# Reading a minibinder interface on a GLPGLI family protein

The surface this binder covers is a helical stretch, where positive charges sit among greasy and aromatic side chains, and the edge of the neighbouring strands. It belongs to a GLPGLI family protein from Salinivirgaceae, and the sequence may be just one domain. Every structure and effect described here is a prediction, with no binding measurement behind it.

Target: MRYLKFIFFGFISLALGSLQAQENQYKFVHFEELFKEGIYVTFDDFKHQNPVSRHAIIALEDKNDPDFLLKVLSYDRFSYFDSTGQKHTLPSGEIWGMVRRNALYIFHGYALSKVHFNGRWGYFTSYKRTPQPGMNVMPGSYYAVQVPFTAGKRAQTMIVDLKNGKISPFERKDLLEVLNSDSLLKNEYESLTRRKQKQLKYLYLRKLNDKIEFTFPQ

Starting binder: MTDEEREERRELRELAEELLDLVEQYKRENPDRPLDEIDDLVDYAERLGELERAYRILSLYIDASADREDLTFAEFYAVARAAREESEE

The predicted pose of the binder on its target:
């Protein structure tokens, strides 16, 4: 069974109302006030908060369904009207991301993955897929819902810089490059044993986010 | 099994014990709140001022999830609990 990414992330976003802000948790307004619901075709659309809203999407699915956007993206393609009334049709796998129930999802590889963030740098799990022999695999559309994959595929943690939309792997060496912008944090992290560096890389990403003043939309 | 692999297994057991202790503390202090997701546990640990502990546990969960494509937090917790019960016998 594939990881329950969309259902799991949907439940996480429903629980976000119970999250309590801690000192310096976010250097910007509340998540639900920052991000409009919808499909973001490009990072620039996300940066400027110009999503394709559920009301602009041409679909037979019930637009009041809480899972409307997930159901739309489960198809190979979707269609919508832009602000001038012009119709567009896009492969579902060629979007940048989606905001649904106060959670940001990024399409990377073969799936939409929830972005976990508390500042400029977010992280998410990207799933590599190894097709089973004889399976037909349609890019994009399979990954709005669970899709069977062969055993042996590993997930990889990725980070996204929400300032510019760049996505990169998240290993110890990648964190060191990210920390170049803050020599005190970099020196602190480098002073740790290798064991602690592996265990605490997410903490140091959080520490960096807490020190960066980052506002959104940009 | 190499010495590095043996040490890594010991570290994973230690982190699993830390997870179980923190979950038990969460349940004692928050009997009416669900603990369905790793984020719930991280938030709790942050309120306790135990960020390093929380993020070590988070890292363990993410690494375990990378090895098993469909591992939920509830399954991760159940595996850790079963492992502790087995080692106590």
């Amino acid at each position: 069974m594939r990881y329950l990414k969309f259902i799991f992330f949907g439940f996480i976003s429903l629980a976000l109302g119970s999250l309590q802000a801690q000192e310096n948790q976010y250097k910007f307004v509340h998540f639900e006030e920052l991000f409009k619901e919808g499909i973001y075709v490009t990072f620039d659309d996300f940066k400027h908060q110009n999503p394709v809203s559920r009301h602009a999407i041409i679909a037979l699915e019930d637009k009041n369904d809480p899972d409307f956007l997930l159901k739309v993206l489960s198809y190979d393609r979707f269609s919508y009207f832009d602000s001038t009334g012009q119709k567009h049709t896009l492969p579902s796998g060629e979007i940048w991301g989606m905001v649904r129930r106060n959670a940001l999802y990024i399409f990377h590889g073969y799936a939409l993955s929830k972005v976990h963030f508390n500042g400029r740098w977010g992280y998410f799990t990207s799933y590599k897929r190894t097709p089973q022999p004889g399976m037909n695999v349609m890019p994009g559309s399979y990954y709005a819902v669970q899709v069977p994959f062969t055993a042996g595929k590993r997930a990889q943690t990725m980070i996204v810089d929400l300032k510019n939309g760049k996505i990169s792997p998240f290993e110890r060496k990648d964190l060191l490059e990210v920390l170049n912008s803050d020599s005190l944090l970099k020196n602190e992290y480098e002073s740790l044993t290798r064991r602690k560096q592996k265990q605490l890389k997410y903490l140091y990403l959080r520490k960096l986010n807490d020190k960066i003043e980052f506002t959104f939309p940009q | 099994m190499t010495d590095e692999e043996r040490e890594e297994r010991r570290e994973l057991r230690e982190l699993a014990e830390e997870l179980l202790d923190l979950v038990e503390q969460y349940k004692r202090e928050n009997p009416d709140r669900p603990l369905d997701e790793i984020d719930d546990l991280v938030d709790y640990a942050e309120r306790l001022g135990e960020l390093e502990r929380a993020y070590r546990i988070l890292s363990l969960y993410i690494d375990a999830s990378a090895d098993r494509e469909d591992l939920t937090f509830a399954e991760f917790y159940a595996v850790a609990r079963a492992a502790r019960e087995e080692s106590e016998e």

Mutations are always in the 89-residue binder, and residues numbered above 100 are always the target's. At the start, the binder's third helix lies along Gln199, Leu200, Tyr202 and Leu203, while binder glutamates pair with Arg195, Lys196 and Arg206. Each candidate is compared with the parent, the best design so far.

## 1. Asp43Ile and Arg56Asp

Asp43, in helix 2, has no lasting target contact, while Arg56, in helix 3, rests against Gln199 and Leu200. What happens with isoleucine and aspartate there?

The predicted loss is large, and no reliable binding arrangement emerges. Aspartate may be too short to cover Leu200, though either mutation could be responsible.

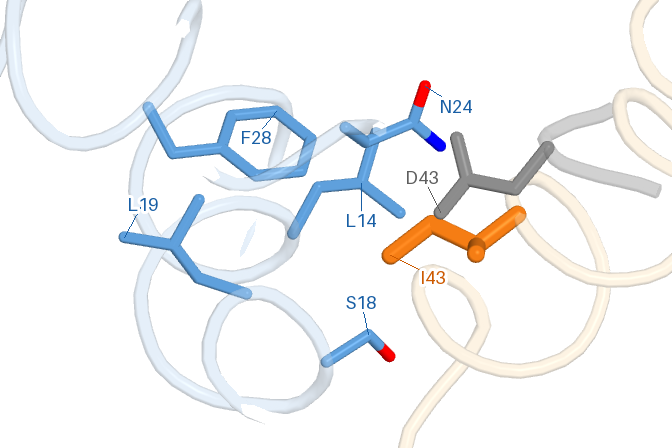
Asp43Ile with target Asn24 and Phe28; in the close-ups, old side chains are gray, new ones orange and target residues blue. Dashes in these pictures mark polar contacts in a single prediction; the discussion ignores those that don't recur across predictions.

## 2. Glu37Asp and Glu69Pro

Both glutamates sit in loops: Glu37 is free of the target, and Glu69 grazes Tyr127 and Phe149. How do aspartate and proline fare?

They are predicted to be beneficial, and this candidate becomes the parent. The binder sits differently, with Pro69 against Tyr127 and Asp37 just reaching Lys114. Proline plausibly stiffens the loop and offers the aromatic ring a nonpolar partner.

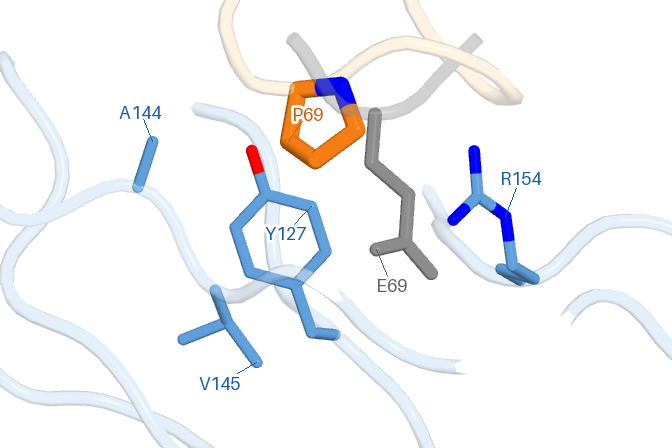
Glu69Pro near target Tyr127, with the old binder overlaid on the new pose.

## 3. Glu52Ala and Tyr55Phe

In helix 3, Glu52 forms a salt bridge with Lys196 and touches Leu200. Tyr55 lies against Tyr202, Leu203 and Arg206, hydrogen bonding to the last. What does removing their polar groups do?

The pair is predicted to be strongly deleterious, leaving the binder's placement uncertain. Alanine cannot form the salt bridge and phenylalanine lacks the hydroxyl, so either loss may matter.

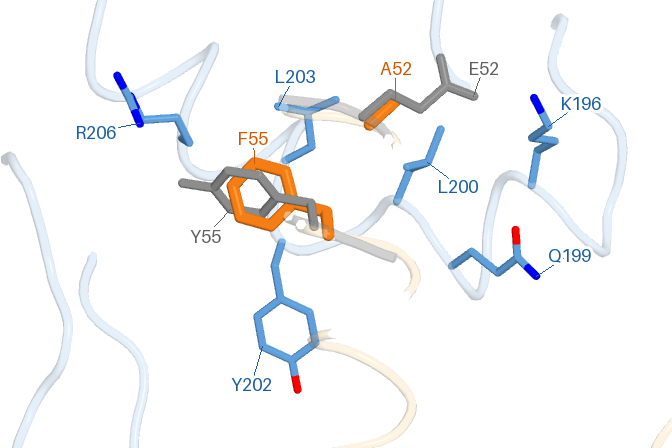
Glu52Ala and Tyr55Phe overlaid on the parent's pose, with target Lys196, Tyr202 and Arg206.

## 4. Glu52Ser and Pro69Ala

Glu52 holds Lys196 and Leu200, and Pro69 meets Tyr127. What if both become smaller?

A large predicted loss follows. Ala69 still contacts Tyr127 and adds Phe149, but Ser52 only skims Leu200 and Leu203. The binder moves, and its Leu58 leaves Tyr202. The missing salt bridge is a likely contributor, perhaps alongside a looser loop.

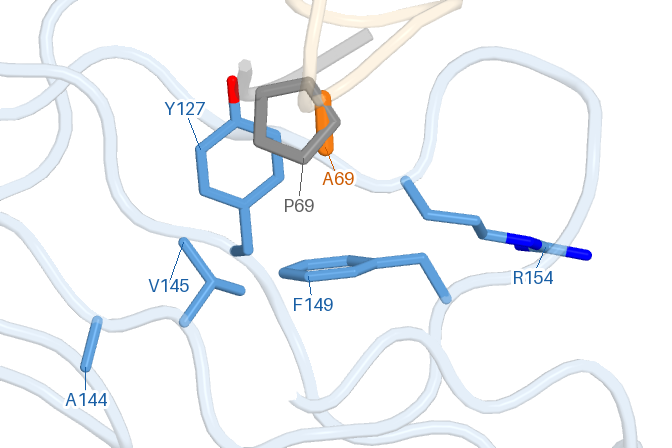
Pro69Ala with target Tyr127 and Phe149.

## 5. Ile62Met and Ser65Glu

Further along helix 3, Ile62 touches Tyr202 and Ser65 has no regular partner. What do longer side chains bring?

They bring a predicted gain and a new parent. The binder shifts, Met62 reaches His116 and Tyr123 as well as Tyr202, and Glu65 hydrogen bonds to Thr125. Flexible methionine seems to fit among the rings, although the credit cannot be divided between the mutations.

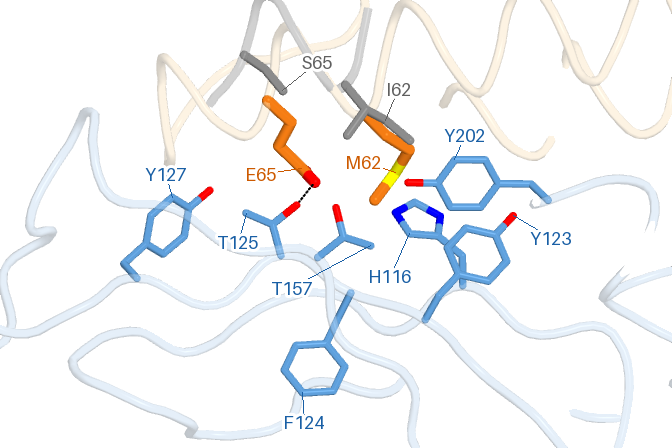
Ile62Met and Ser65Glu with target His116, Tyr123, Thr125 and Tyr202.

## 6. Glu46Ser and Met62Phe

Glu46, in helix 2, pairs with Arg206, and Met62 nestles among His116, Tyr123 and Tyr202. How do serine and phenylalanine compare?

They are predicted to be highly deleterious. Ser46 hardly reaches Arg206, while Phe62 meets the same rings as methionine. The lost salt bridge could matter, as could a rigid ring's poorer fit.

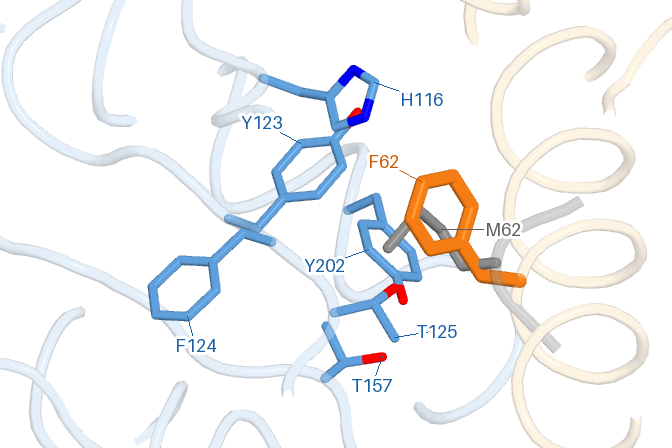
Met62Phe with target His116, Tyr123 and Tyr202.

## 7. Glu7Arg and Glu11Asp

In helix 1, Glu7 brushes Arg195, while Glu11 leans on it and forms a salt bridge. What comes of reversing one charge and shortening the other side chain?

The change is predicted to be neutral, so the parent stays. Arg7 loses touch with the target, but Asp11 keeps the salt bridge, which may be what counts here.

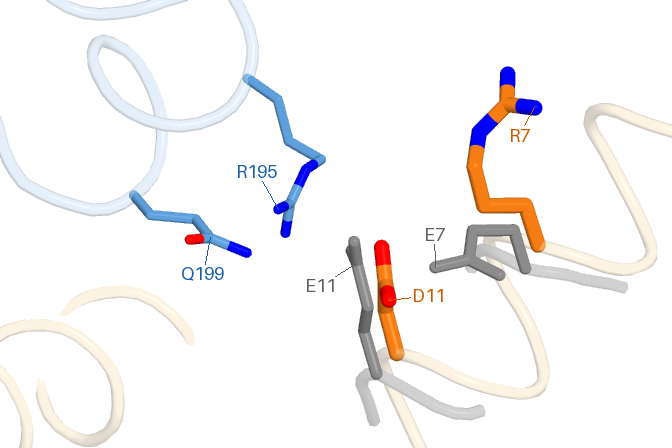
Glu7Arg and Glu11Asp with target Arg195 and Gln199.

## 8. Asp39Ala and Leu58Phe

Asp39, in helix 2, pairs with Lys114 and hydrogen bonds to His116. Leu58, in helix 3, sits against Tyr123 and Tyr202. What follows from trimming one and enlarging the other?

The result is a large predicted loss. Ala39 disengages and Phe58 adds His116. As the binder moves, Tyr55 gains a hydrogen bond to Arg206, but Met62 loses Tyr123 and Glu65 its bond to Thr125. Crowding by the ring, the missing carboxylate, or both may be to blame.

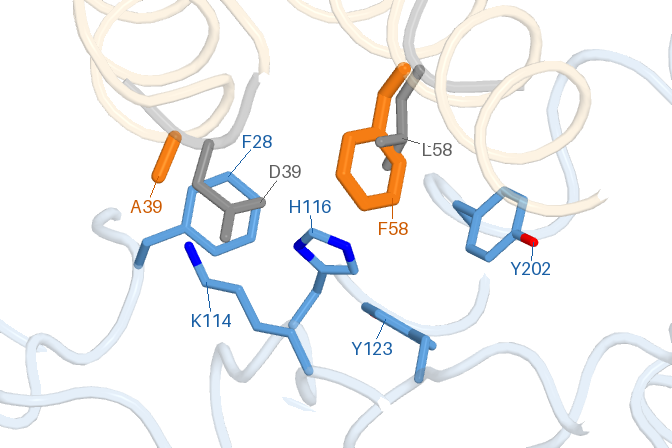
Asp39Ala and Leu58Phe with target Lys114, His116, Tyr123 and Tyr202.

## 9. Ala66Lys and Asp67Glu

At the end of helix 3, Ala66 lightly touches Thr125, Lys153 and Ala155, and Asp67 has no partner. What do lysine and glutamate do here?

This candidate is predicted to be beneficial and takes over as parent. Lys66 lies against Ala155 and forms a salt bridge with Glu171, and a shift lets Glu11 hydrogen bond to Gln199. Glu67 stays unengaged, so the lysine's charge pairing is the likelier cause.

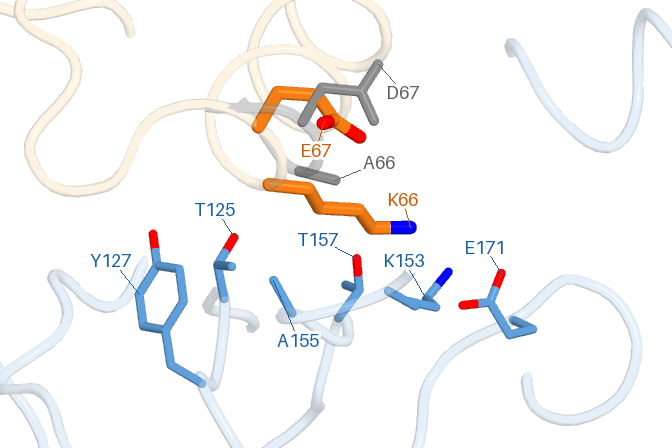
Ala66Lys and Asp67Glu with target Ala155 and Glu171.

## 10. Glu11Pro and Met62Ile

Glu11 now engages Arg195 and Gln199, while Met62 spans His116, Tyr123 and Tyr202. What happens with proline and a return to isoleucine?

The predicted loss is severe. Pro11 gives up both partners and Ile62 misses His116. Arg56 gains Gln199, but Leu58 leaves Tyr202 and Tyr55 loses a hydrogen bond to Asn118. Proline may also distort helix 1, so isoleucine's share is unclear.

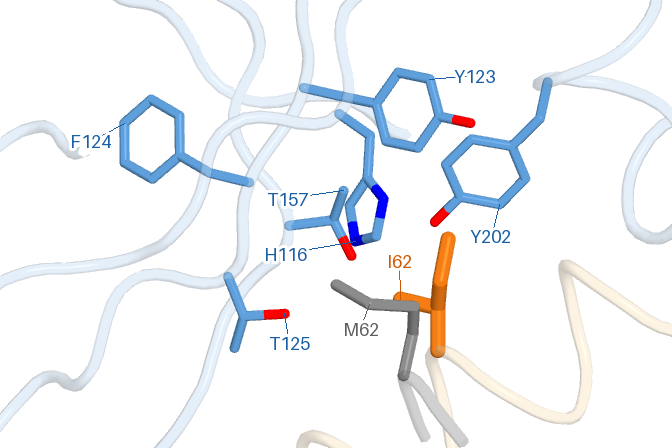
Met62Ile with target His116, Tyr123 and Tyr202.

## 11. Glu4Gln and Glu52Met

Glu4, in helix 1, only grazes Arg195, whereas Glu52 engages Lys196 and Leu200. How do uncharged replacements of similar length behave?

They are predicted to be strongly deleterious, and no dependable model of the complex results. Methionine could cover a leucine but cannot pair with a lysine, which suggests that position 52 needs its charge.

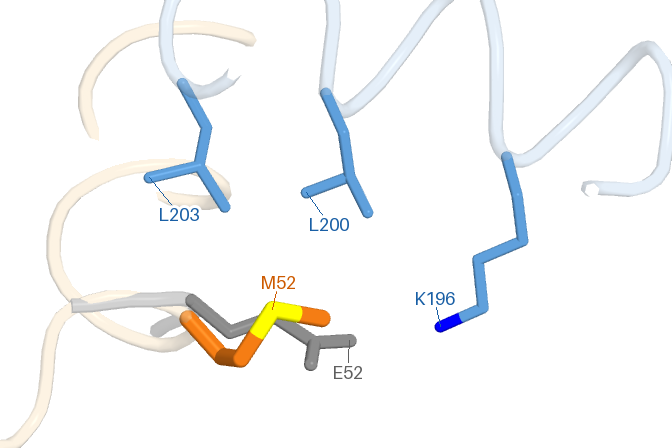
Glu52Met overlaid on the parent's pose, with target Lys196, Leu200 and Leu203.

## 12. Asp39Glu and Leu51Phe

Asp39 contacts Lys114 and His116, and Leu51, in helix 3, skims Leu203 and Arg206. What does extra size do?

The predicted effect is neutral, and the parent is kept. Glu39 retains the hydrogen bond to His116 but drops the Lys114 salt bridge. Phe51 settles against Leu203, and Glu65 gains a bond to His116, so gains and losses may cancel.

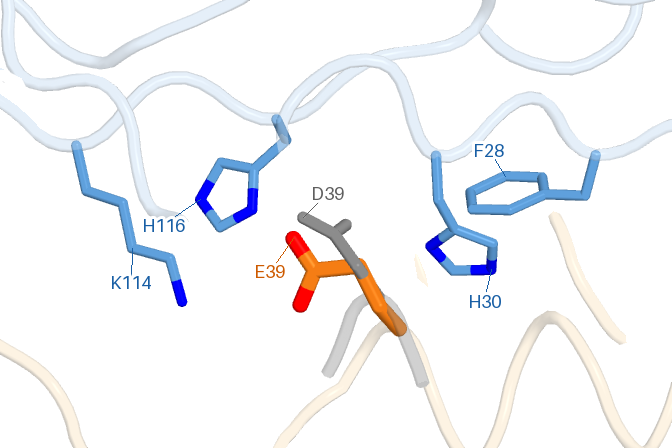
Asp39Glu with target Lys114 and His116.

## 13. Glu7Trp and Asp70Ile

Glu7 brushes Arg195, and Asp70, in a loop, brushes Tyr143. How do hydrophobic residues fare at these margins?

A predicted loss results. Neither new side chain holds on to the target, and the binder shifts, bringing Arg56 against Gln199. The contacts do not readily explain the decline.

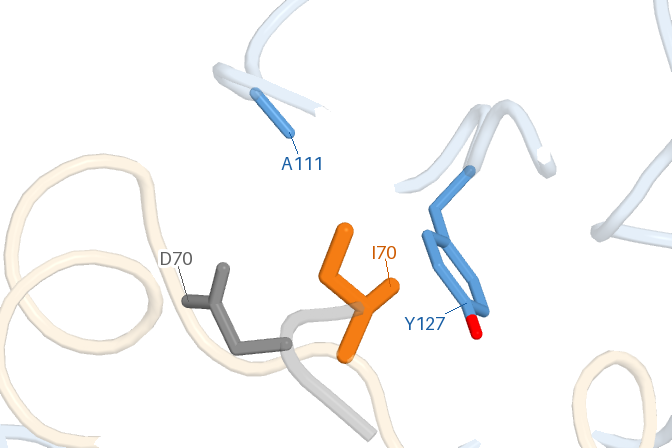
Asp70Ile with target Ala111 and Tyr127, the old binder overlaid on the new pose.

## 14. Glu46Gln and Leu51Ala

Glu46 pairs with Arg206, while Leu51 skims that arginine and Leu203. What if one loses its charge and the other its bulk?

The candidate is predicted to be neutral and is not carried forward. Gln46 hydrogen bonds to Arg206, and Ala51 still grazes Leu203. The binder's Asp43 takes over the salt bridge, perhaps offsetting lost contacts with Lys114, Asn118 and Leu200.

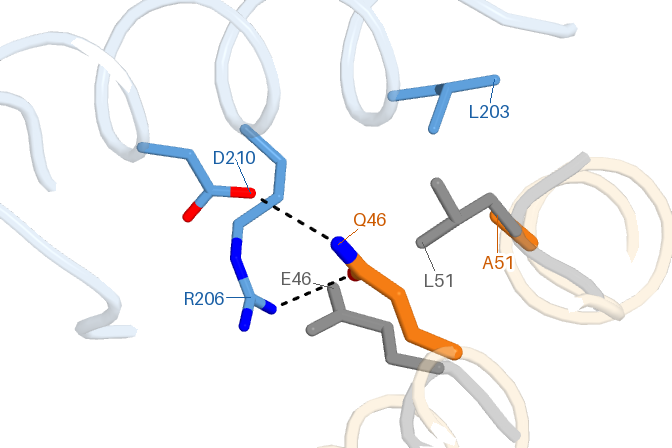
Glu46Gln and Leu51Ala with target Leu203 and Arg206.

## 15. Met62Val and Pro69Glu

Met62 sits among its aromatic partners, and Pro69 rests on Tyr127 and Val147. What do valine and the original glutamate yield?

They yield a large predicted loss. Glu69 keeps Tyr127 and pairs with Arg129, but Val62 reaches only Tyr202. The binder moves, placing Lys66 near the like-charged Lys201 and breaking Glu11's bond to Gln199. Valine is probably too short, and the loop may miss proline's stiffness.

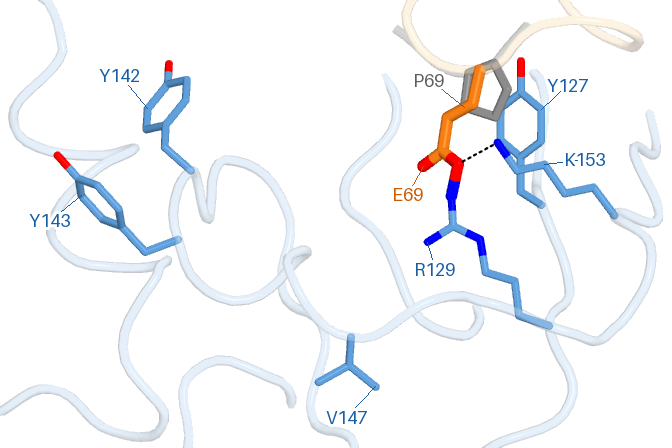
Pro69Glu with target Tyr127, Arg129 and Val147.

## 16. Arg33Met and Glu52Ala

Arg33 lies in a loop with no target partner, and Glu52 engages Lys196 and Leu200. What happens when both lose their charge?

The pair is predicted to be deleterious. Met33 remains unengaged, Ala52 merely brushes Leu203, and the shifted binder loses hydrogen bonds to Gln199 and Asn118. Every candidate lacking Glu52 has fared worse, which points to its salt bridge.

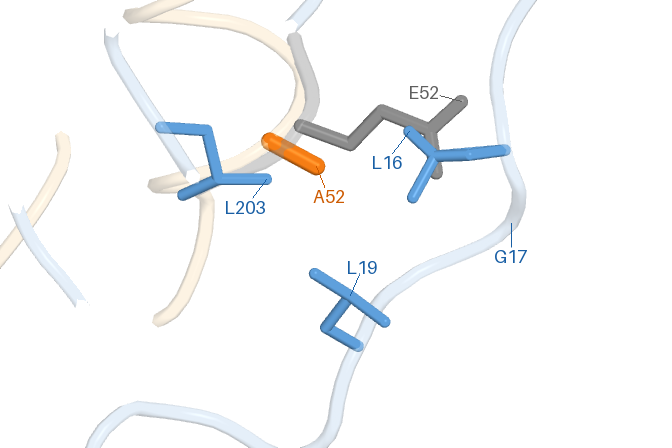
Glu52Ala near target Leu203, with the old binder overlaid on the new pose.

## 17. Tyr61Val and Met62Phe

In helix 3, Tyr61 grazes His116, while Met62 contacts it along with Tyr123 and Tyr202. What if the ring moves one position along?

The predicted loss is large. Val61 makes no lasting contact, Phe62 misses His116, and hydrogen bonds to Gln199 and Asn118 disappear. Both candidates with Phe62 suffer, suggesting a poor fit, though each carries another mutation.

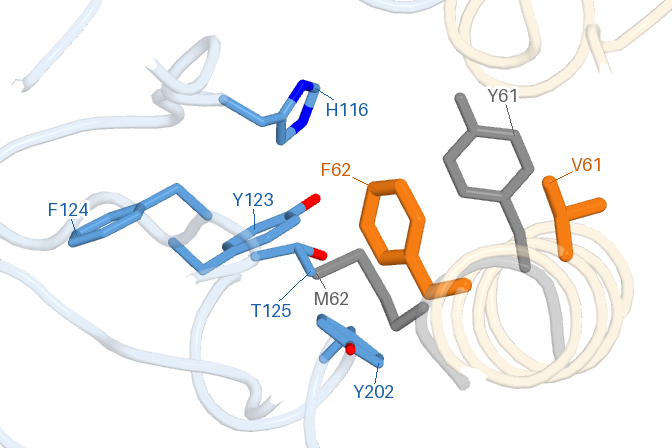
Tyr61Val and Met62Phe with target His116, Tyr123 and Tyr202.

## 18. Glu46Met and Asp70Thr

Glu46 pairs with Arg206, and Asp70 lightly touches Tyr143. How do methionine and threonine compare?

They are predicted to be neutral, leaving the parent in place. Met46 lies against Arg206 and the target's Tyr26 and Phe28, while Thr70 meets Ala144. Asp43 again supplies the salt bridge to Arg206. These gains may balance lost contacts with Asn118 and Leu200.

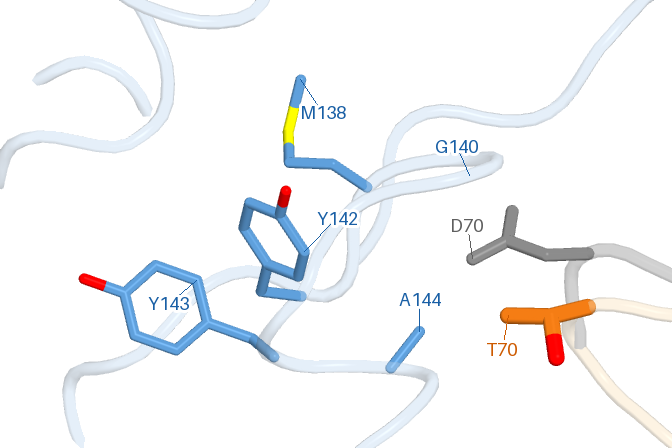
Asp70Thr with target Tyr143 and Ala144.

## The resulting design

Candidate 9 is the best overall, carrying Glu37Asp, Ile62Met, Ser65Glu, Ala66Lys, Asp67Glu and Glu69Pro. It is a large predicted gain over the start, with a confidently modelled interface.

Final binder: MTDEEREERRELRELAEELLDLVEQYKRENPDRPLDDIDDLVDYAERLGELERAYRILSLYMDAEKERPDLTFAEFYAVARAAREESEE

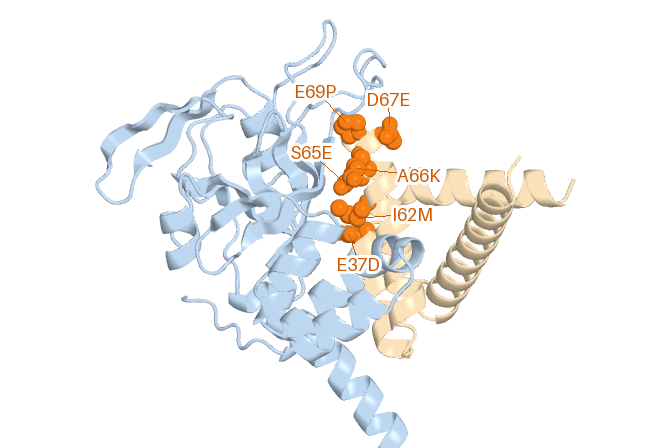
The final complex, with the target pale blue, the binder pale orange and side chains that differ from the start as orange spheres.

## What this target wants

The predictions favor a nonpolar core along helix 3: Tyr55 against Tyr202 and Leu203, Leu58 against Tyr123 and Tyr202, and flexible Met62 extending to His116. Beyond it, they favor Glu65 at Thr125, Lys66 opposite Glu171, and Pro69 against Tyr127.

Around this core, acidic residues answer the target's positive charges. Glu52 at Lys196 has the strongest support, while position 11 accepts either acid at Arg195, and Asp37 and Asp39 meet Lys114. Position 46 tolerates glutamine or methionine in models where Asp43 pairs with Arg206, and position 51 accepts varied sizes.

Since mutations came in pairs, individual blame remains an inference. Still, the predictions argue against uncharged residues at 52, branched or aromatic ones at 62, proline at 11, and hydrophobic additions that find no partner.